# Variants of a nanobody against a Bacillaceae sulfotransferase

The target was a sulfotransferase family protein from Bacillaceae: MNSKKFVFICGLHRSGTTILSKLLREHYEISGFRNTGSPMDEGQHLQTVFPPAKRYGGPGVFAFDNASYLDEHSNIITPENKNKLFFEWGKHWDLSKPILLEKSPPNIIRTRFLQEMFPNSYFIVIKRHPVAVSLATNAFSGKNIELEKLIEHWILCHKQLEKDLPLLKNTITIKYEELVANPENILHSISNFISCNPIDVALPINSNTNEKYLKKWMGLPATKRADIVNKYERDINAFGYSFKEFFK

The starting nanobody, numbered sequentially along its chain: EVQLLESGGGLVQPGGSLRLSCAASGFTFSEYRMSWVRQAPGKGPEWVSGISGENGTAYYADSVKGRFTISRDNSKNTLYLQMNSLRAEDTAVYYCARIGSGIVGVSGNYRGQGTLVTVSS

Predicted starting complex, target first:
Amino acid sequence: MNSKKFVFICGLHRSGTTILSKLLREHYEISGFRNTGSPMDEGQHLQTVFPPAKRYGGPGVFAFDNASYLDEHSNIITPENKNKLFFEWGKHWDLSKPILLEKSPPNIIRTRFLQEMFPNSYFIVIKRHPVAVSLATNAFSGKNIELEKLIEHWILCHKQLEKDLPLLKNTITIKYEELVANPENILHSISNFISCNPIDVALPINSNTNEKYLKKWMGLPATKRADIVNKYERDINAFGYSFKEFFK
Amino acid sequence: EVQLLESGGGLVQPGGSLRLSCAASGFTFSEYRMSWVRQAPGKGPEWVSGISGENGTAYYADSVKGRFTISRDNSKNTLYLQMNSLRAEDTAVYYCARIGSGIVGVSGNYRGQGTLVTVSS
């Protein structure tokens, strides 16, 4: 356990966590989950120590329930549960590799818990434009959740992450928009962060997925867009986004 | 090279005040959210306060609300923490932290070496 690096991808559903996970797990020093039979090969579904996001309403909803949040004070942190979590995930890792990768969107509000469970841990945070995340989440889940509530969920998660990040030992933050525009640069930054040999762009990356969400956003009534901008623009600016710019 | 240098710590009596400063260099200061974190002897780190880059919106832990004020001067690349009504429980090393939520695509977290605040009863 002490000889391994544990790498956690942290980002909301539809923020590029799956493509990032797939890119990293192709590297010969990195073991990620694959062919598990569980949705998107996410570690939240491959263990029994803590509840998955589905318990709290799933994508776009889960963080509104305070019980979904976990930190280093959680009573489920015990030597037994540390061993259990490593054992359950260990069935799906190649333990001969020095870097062990896990990806689950609820990691975004559980980073301090994961750091306590795995002391040699590294957190790769990926953000994406809140309108793109919100609209993609509704399309993915098949639920018709109010856009304002999805944006509020995005803000809630990123505000909590901002409080947690300074308390983590090893973190790097990337933007989905930059990953798709400059994947070689992003992957080189990640390889330096986790101290591995260069990570190649081994899979195709679709670079224009925010364009369709801009079109959907512009198709909303102008009064609805204005109400959302008036209410949330300042909050998303704090995280490097604007309703006026979908690609930076 | 990113550098953060904390100063202004020292020994103070309960009920007293201190002003901490953090000089920042090596990055575009106004683009980053900034935080103060503290670590009391023998304890884990605790988030104290954060401030946004653009509008200076401030956030506080419940334990310091009403007593501490975070601020920034983007023209001087400096972050501040005004600490009033200090208590023994505020004794800690205080760290200035840059949050990895910058506007540019890739950024890491950085914190300084810290400045010691001792509140002696």

All structures were computer models, and all effects on binding were predicted from them rather than measured.

## 1. Asn109Arg

Asn109Arg, in CDR3, was worth a look because it left predicted binding about where it had been. The asparagine had hydrogen-bonded to the backbone of target Leu165. Arginine instead lay against target Lys169 and bonded to it backbone to backbone, while CDR3 gained main-chain bonds to target Thr171 and Thr173. Gains and losses may have cancelled, and the starting design remained the parent sequence, the best so far and the basis of the next mutant.

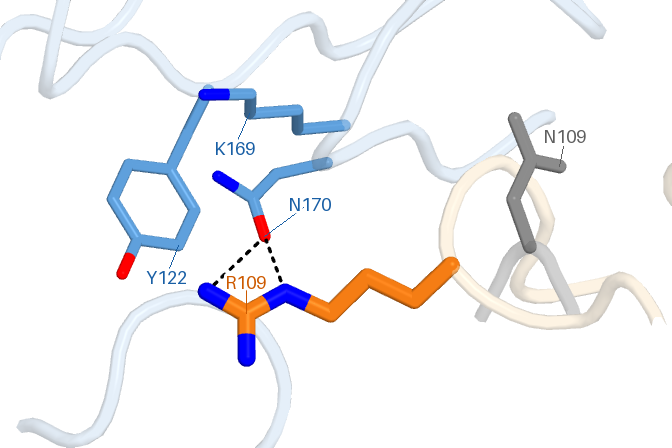
Asn109Arg near target Lys169 and Asn170, with the old binder overlaid on the new pose, the old side chain gray, the new one orange and target residues blue. Dashes in these pictures mark polar contacts in a single prediction; only those that persist from model to model count as bonds in the text.

## 2. Thr57Val

Carrying Thr57Val in CDR2, the binder was predicted to bind better than the parent sequence. Threonine had only grazed target Arg234, whereas valine packed against it, and binder Asn55 gained hydrogen bonds to the same arginine. Valine has a methyl where threonine has a hydroxyl, which probably suited the aliphatic stretch of the arginine side chain. The change was kept.

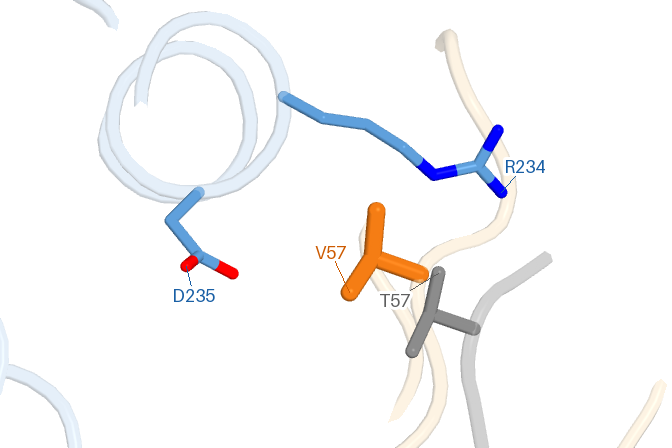
Thr57Val beside target Arg234 and Asp235.

## 3. Arg33His and Tyr59Asn

Under Arg33His and Tyr59Asn, predicted binding was greatly improved. In CDR1, Arg33 had formed a salt bridge with target Glu162 and touched target Phe239; in CDR2, Tyr59 had rested on target Lys159. In a shifted pose, His33 and Asn59 both hydrogen-bonded to that glutamate, and binder Trp47 packed against it. Binder Asn55 moved its hydrogen bonding from target Arg234 to the backbone of target Asn237.

Smaller polar side chains may have fitted around the carboxylate well enough to outweigh the lost salt bridge, although neither change was tested alone. Both entered the parent sequence.

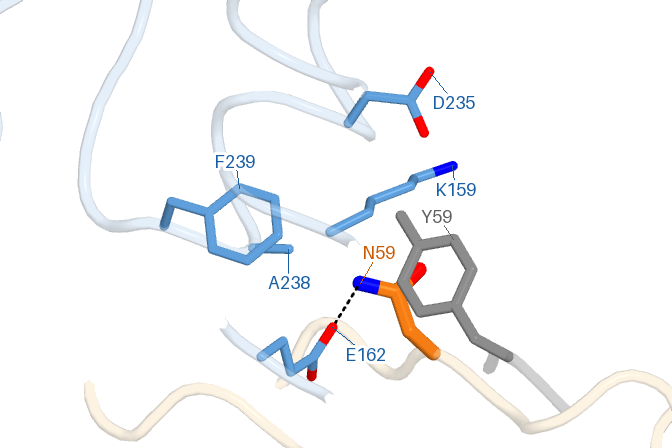
Tyr59Asn among target Lys159, Glu162 and Phe239.

## 4. Val57Thr and Gly102Asn

Grafting Val57Thr and Gly102Asn onto the parent sequence greatly loosened its predicted grip. Valine had packed against target Arg234, Asn237 and Ala238, but threonine offered only a hydrogen bond to the arginine. In CDR3, Asn102 gave up glycine's main-chain bond with target Thr173 and reached target Lys127, Ala238 and Phe239 as the pose shifted. Undoing the earlier valine gain probably contributed, but the two effects could not be separated. Neither change was kept.

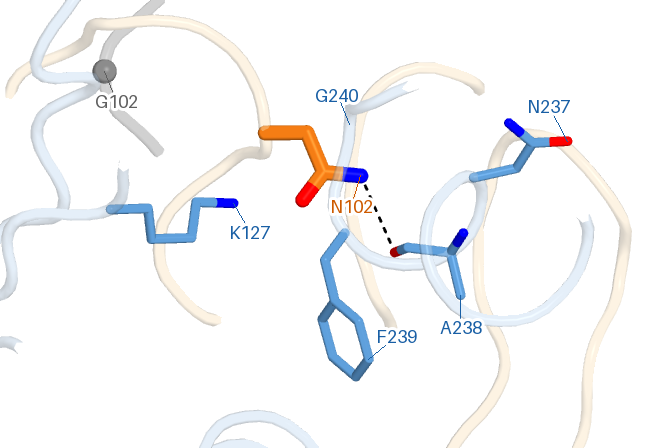
Gly102Asn near target Lys127, Ala238 and Phe239, with the old binder overlaid on the new pose.

## 5. Ala97Tyr and Asn109Asp

The pair Ala97Tyr and Asn109Asp merited attention because it impaired predicted binding. Tyrosine made fuller contact with target Pro166 than alanine had. Aspartate, however, lost the asparagine's hydrogen bonds to target Thr171 and the backbone of target Leu165 and Leu168. A carboxylate cannot donate to backbone carbonyls as an amide can, which may explain the loss, though the bulky tyrosine could share the blame. Both were discarded.

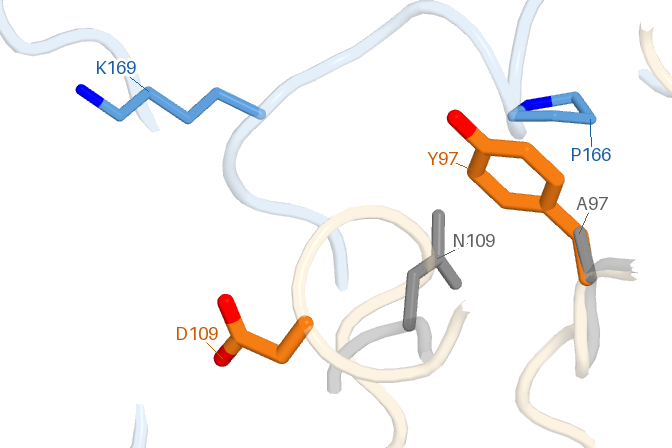
Ala97Tyr and Asn109Asp near target Pro166 and Lys169, with the old binder overlaid on the new pose.

## 6. Ile51Lys and Val57Asn

With Ile51Lys and Val57Asn, the binder was predicted to bind far worse than the parent sequence. Binder position 51 only brushed target Glu162 in either form. Asn57 replaced valine's packing with hydrogen bonds to target Arg234 and Asp235, the pose moved, and binder Trp47 left target Glu162 and Pro166. This fitted a preference for a nonpolar residue at 57, although lysine might also have disturbed the nanobody's own packing. The pair was dropped.

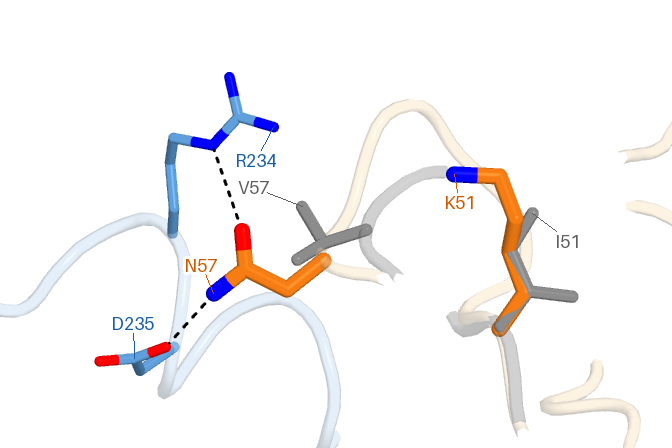
Ile51Lys and Val57Asn with target Arg234 and Asp235, the old binder overlaid on the new pose.

## 7. Ile103His

Under Ile103His, in CDR3, modelled binding was impaired. Isoleucine had made only glancing contact with target Ser189, and histidine found no steady partner. Farther away, binder Asn55 and Val57 lost their hold on target Asn237, so the effect may have been indirect, perhaps through loop shape. Isoleucine was retained.

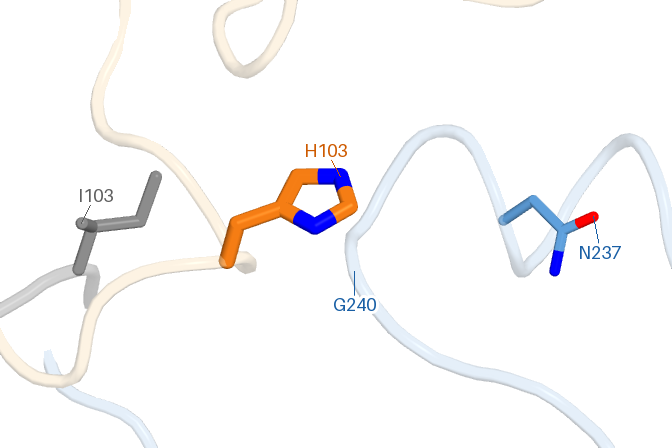
Ile103His with target Asn237 and Gly240, the old binder overlaid on the new pose.

## 8. Ile103Gln

Introducing Ile103Gln into the parent sequence loosened its predicted grip. Glutamine skimmed target Glu178 instead of Ser189, a difference that did not explain the result. With both polar replacements faring worse, the loop may have depended on isoleucine's hydrophobic, branched side chain. The parent sequence stood.

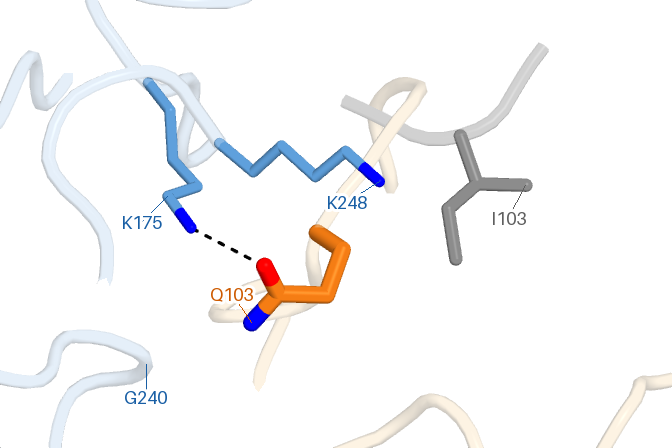
Ile103Gln with target Lys175, Gly240 and Lys248, the old binder overlaid on the new pose.

## 9. Ser107Ala

Ser107Ala was of interest because it hardly moved predicted binding. Serine and alanine both sat against target Phe193, suggesting that the hydroxyl added little at this CDR3 position. The change was not carried forward.

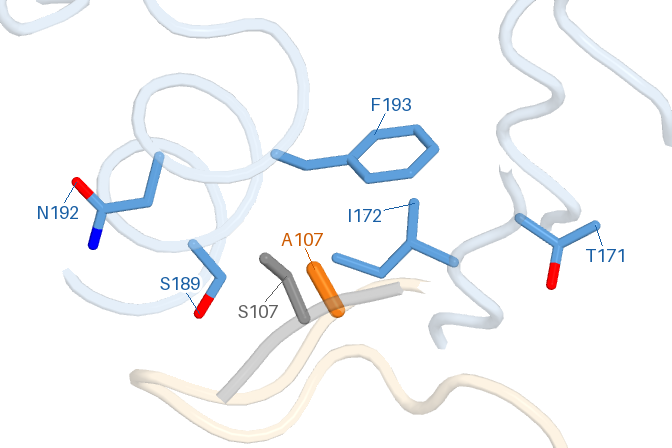
Ser107Ala near target Thr171, Ile172 and Phe193.

## 10. Asn59Arg

Carrying Asn59Arg, the mutant was expected to bind worse than the parent sequence. Arginine replaced the hydrogen bond to target Glu162 with salt bridges to that residue and target Asp235, but also approached the positive charge of target Lys159. Elsewhere, CDR2 lost contacts with target Asn237. Repulsion and extra bulk plausibly cost more than the salt bridges returned, and asparagine stayed.

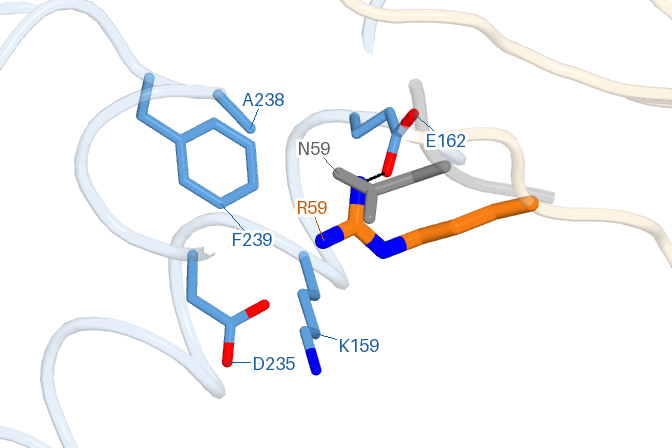
Asn59Arg among target Lys159, Glu162 and Asp235.

## 11. Gly108Glu

Under Gly108Glu, computed binding was weakened. Glycine had scarcely touched target Thr171 and Phe193, while glutamate packed against target Ile172 and Phe193. The pose shifted, and CDR3 gained further contacts, but binder Trp47 left target Pro166 and CDR2 lost contacts with target Asn237. Making room for a side chain here seemingly helped one part of the interface at the expense of another. The change was set aside.

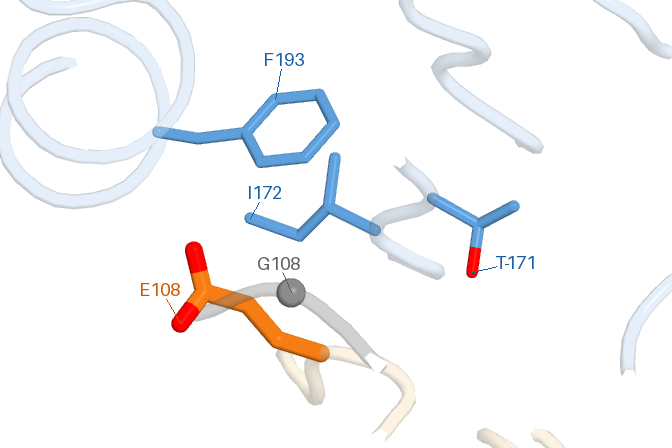
Gly108Glu beside target Thr171, Ile172 and Phe193.

## 12. Ser35Gly and Ile51Phe

Adding Ser35Gly and Ile51Phe to the parent sequence sharply loosened its predicted grip. Glycine lost serine's packing against target Pro166, and phenylalanine lost even isoleucine's faint contact with target Glu162. In the altered pose, binder Trp47 left both target residues. Either the missing side chain or the added ring could have unsettled this face of the nanobody, and neither change was kept.

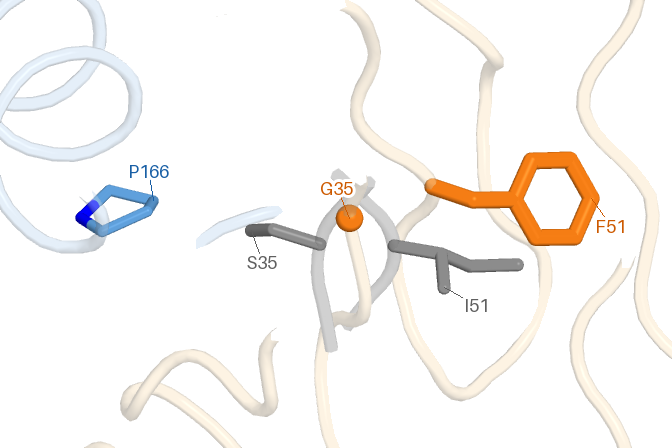
Ser35Gly and Ile51Phe with target Pro166.

## 13. Ser52Thr

Ser52Thr, in CDR2, deserved a look because it severely impaired predicted binding. Both residues packed against target Ala238, but with threonine the pose shifted. Binder His33 gained contacts with that alanine, while binder Trp47 parted from target Glu162 and Pro166, and binder Asn55 lost its bond to target Asn237. The site was probably too tight for an extra methyl group. Serine was retained.

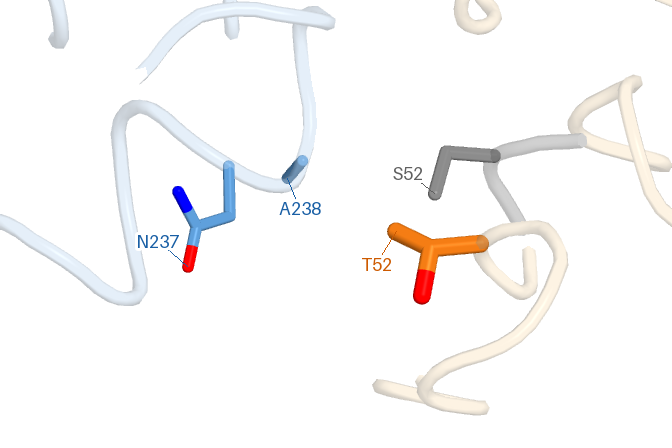
Ser52Thr beside target Asn237 and Ala238.

## 14. Gly105Pro

With Gly105Pro in CDR3, the binder was predicted to bind better than the parent sequence. Glycine had made no stable contact, whereas proline nestled against target Ile186 and Ser189 and hydrogen-bonded to the serine through its backbone. The backbone of binder Ser101 gained a bond to target Lys127, although binder Ser35 and Trp47 left target Pro166, and binder Gly100 lost its bond to the backbone of target Thr173.

Proline's ring supplies nonpolar surface and restricts the main chain, and either property may have helped seat the loop against this helix. This mutant became the parent sequence.

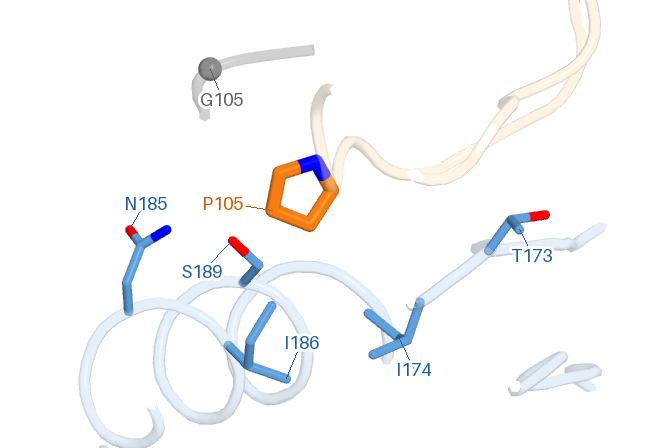
Gly105Pro near target Ile186 and Ser189, with the old binder overlaid on the new pose.

## 15. Pro105Leu and Gly108Gln

Under Pro105Leu and Gly108Gln, predicted binding was impaired. Leucine kept only a light touch on target Ser189, and glutamine exchanged glycine's main-chain bond with target Thr171 for loose contacts. Hydrophobicity alone may not have replaced proline's shape, but a side chain at binder position 108 had already been unfavorable once, so the cause remained open. Both changes were rejected.

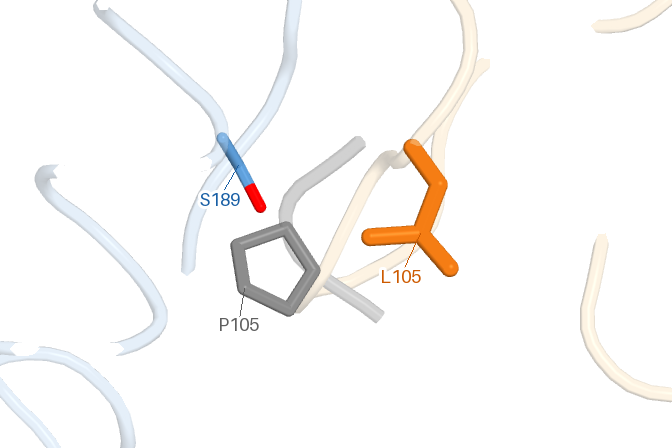
Pro105Leu near target Ser189, with the old binder overlaid on the new pose.

## 16. Gly100Met and Gly102Gln

Grafting Gly100Met and Gly102Gln onto the parent sequence greatly weakened its modelled grip. Methionine lay against target Leu165 and Phe239 but lost glycine's backbone bond to target Thr173. Gln102 bonded through its backbone to target Lys175, which glycine had only grazed, while binder Asn109 lost its bond to target Leu165. The added bulk may have distorted CDR3, and both glycines were retained.

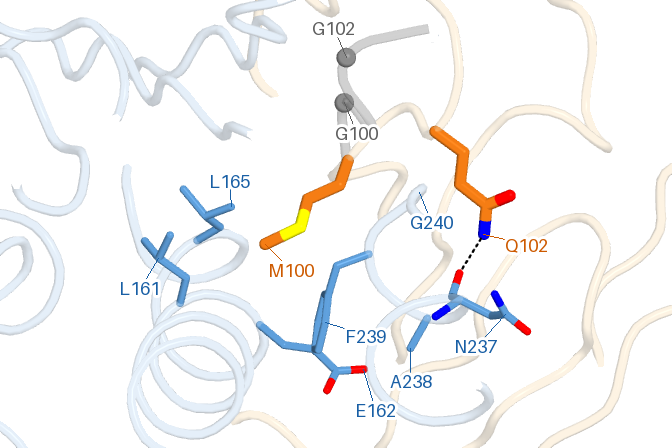
Gly100Met and Gly102Gln near target Leu165, Phe239 and Gly240.

## 17. Gly102Ser

Gly102Ser was instructive because it greatly impaired predicted binding. Glycine had lightly touched target Thr173 and Lys175; serine formed a main-chain bond with the threonine and packed against target Ile174. Farther along CDR3, however, Pro105 lost its packing on target Ser189, Gly108 its bond to target Thr171, and Asn109 its bond to target Leu168. Every mutant replacing Gly102 fared far worse, and this one isolated the position, suggesting that the loop needed glycine's backbone freedom. The change was not kept.

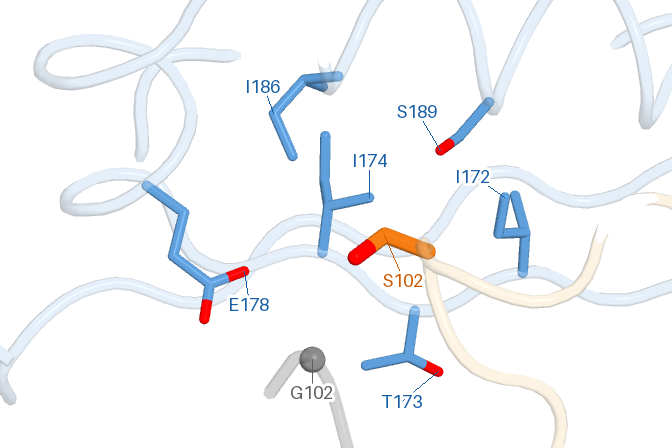
Gly102Ser near target Thr173 and Ile174, with the old binder overlaid on the new pose.

## What the target wants from a binder

The best design was mutant 14, which combined Arg33His, Thr57Val, Tyr59Asn and Gly105Pro and was predicted to bind far better than the start, with a confidently modelled interface.

Its sequence: EVQLLESGGGLVQPGGSLRLSCAASGFTFSEYHMSWVRQAPGKGPEWVSGISGENGVANYADSVKGRFTISRDNSKNTLYLQMNSLRAEDTAVYYCARIGSGIVPVSGNYRGQGTLVTVSS

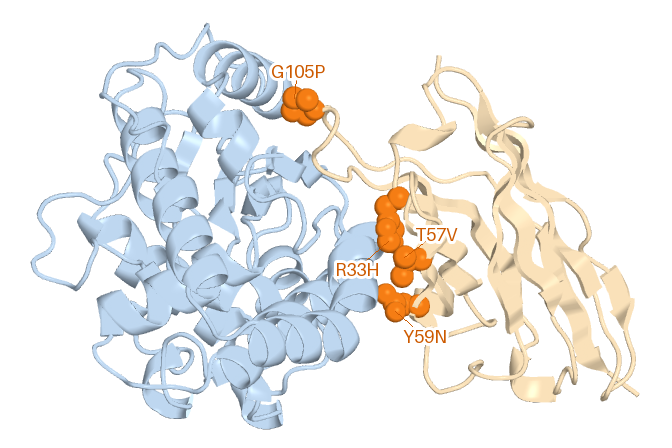
The final complex, with the target pale blue, the binder pale orange and side chains that differ from the start as orange spheres.

The predictions favored compact hydrogen-bonding residues at binder positions 33 and 59 around target Glu162. Nearby, binder Val37, Pro45, Trp47 and Ile99 supplied nonpolar cover for the target helix from Glu162 to Leu167, though none was varied. Against target Arg234, Asn237 and Ala238, the models preferred nonpolar Val57 and small Ser52 in CDR2, with Asn55 bonding to the target backbone.

In CDR3, they favored Pro105 against target Ile186 and Ser189, isoleucine at 103, and glycine at 102, 108 and possibly 100. Serine and alanine served about equally at 107. Binder Asn109 supplied hydrogen bonds, although arginine was tolerated there in the starting design. The changes to avoid were extra bulk at 52, arginine at 59, polar residues at 57 or 103, and side chains on the remaining CDR3 glycines, where new local contacts often came with losses elsewhere and weaker predicted binding.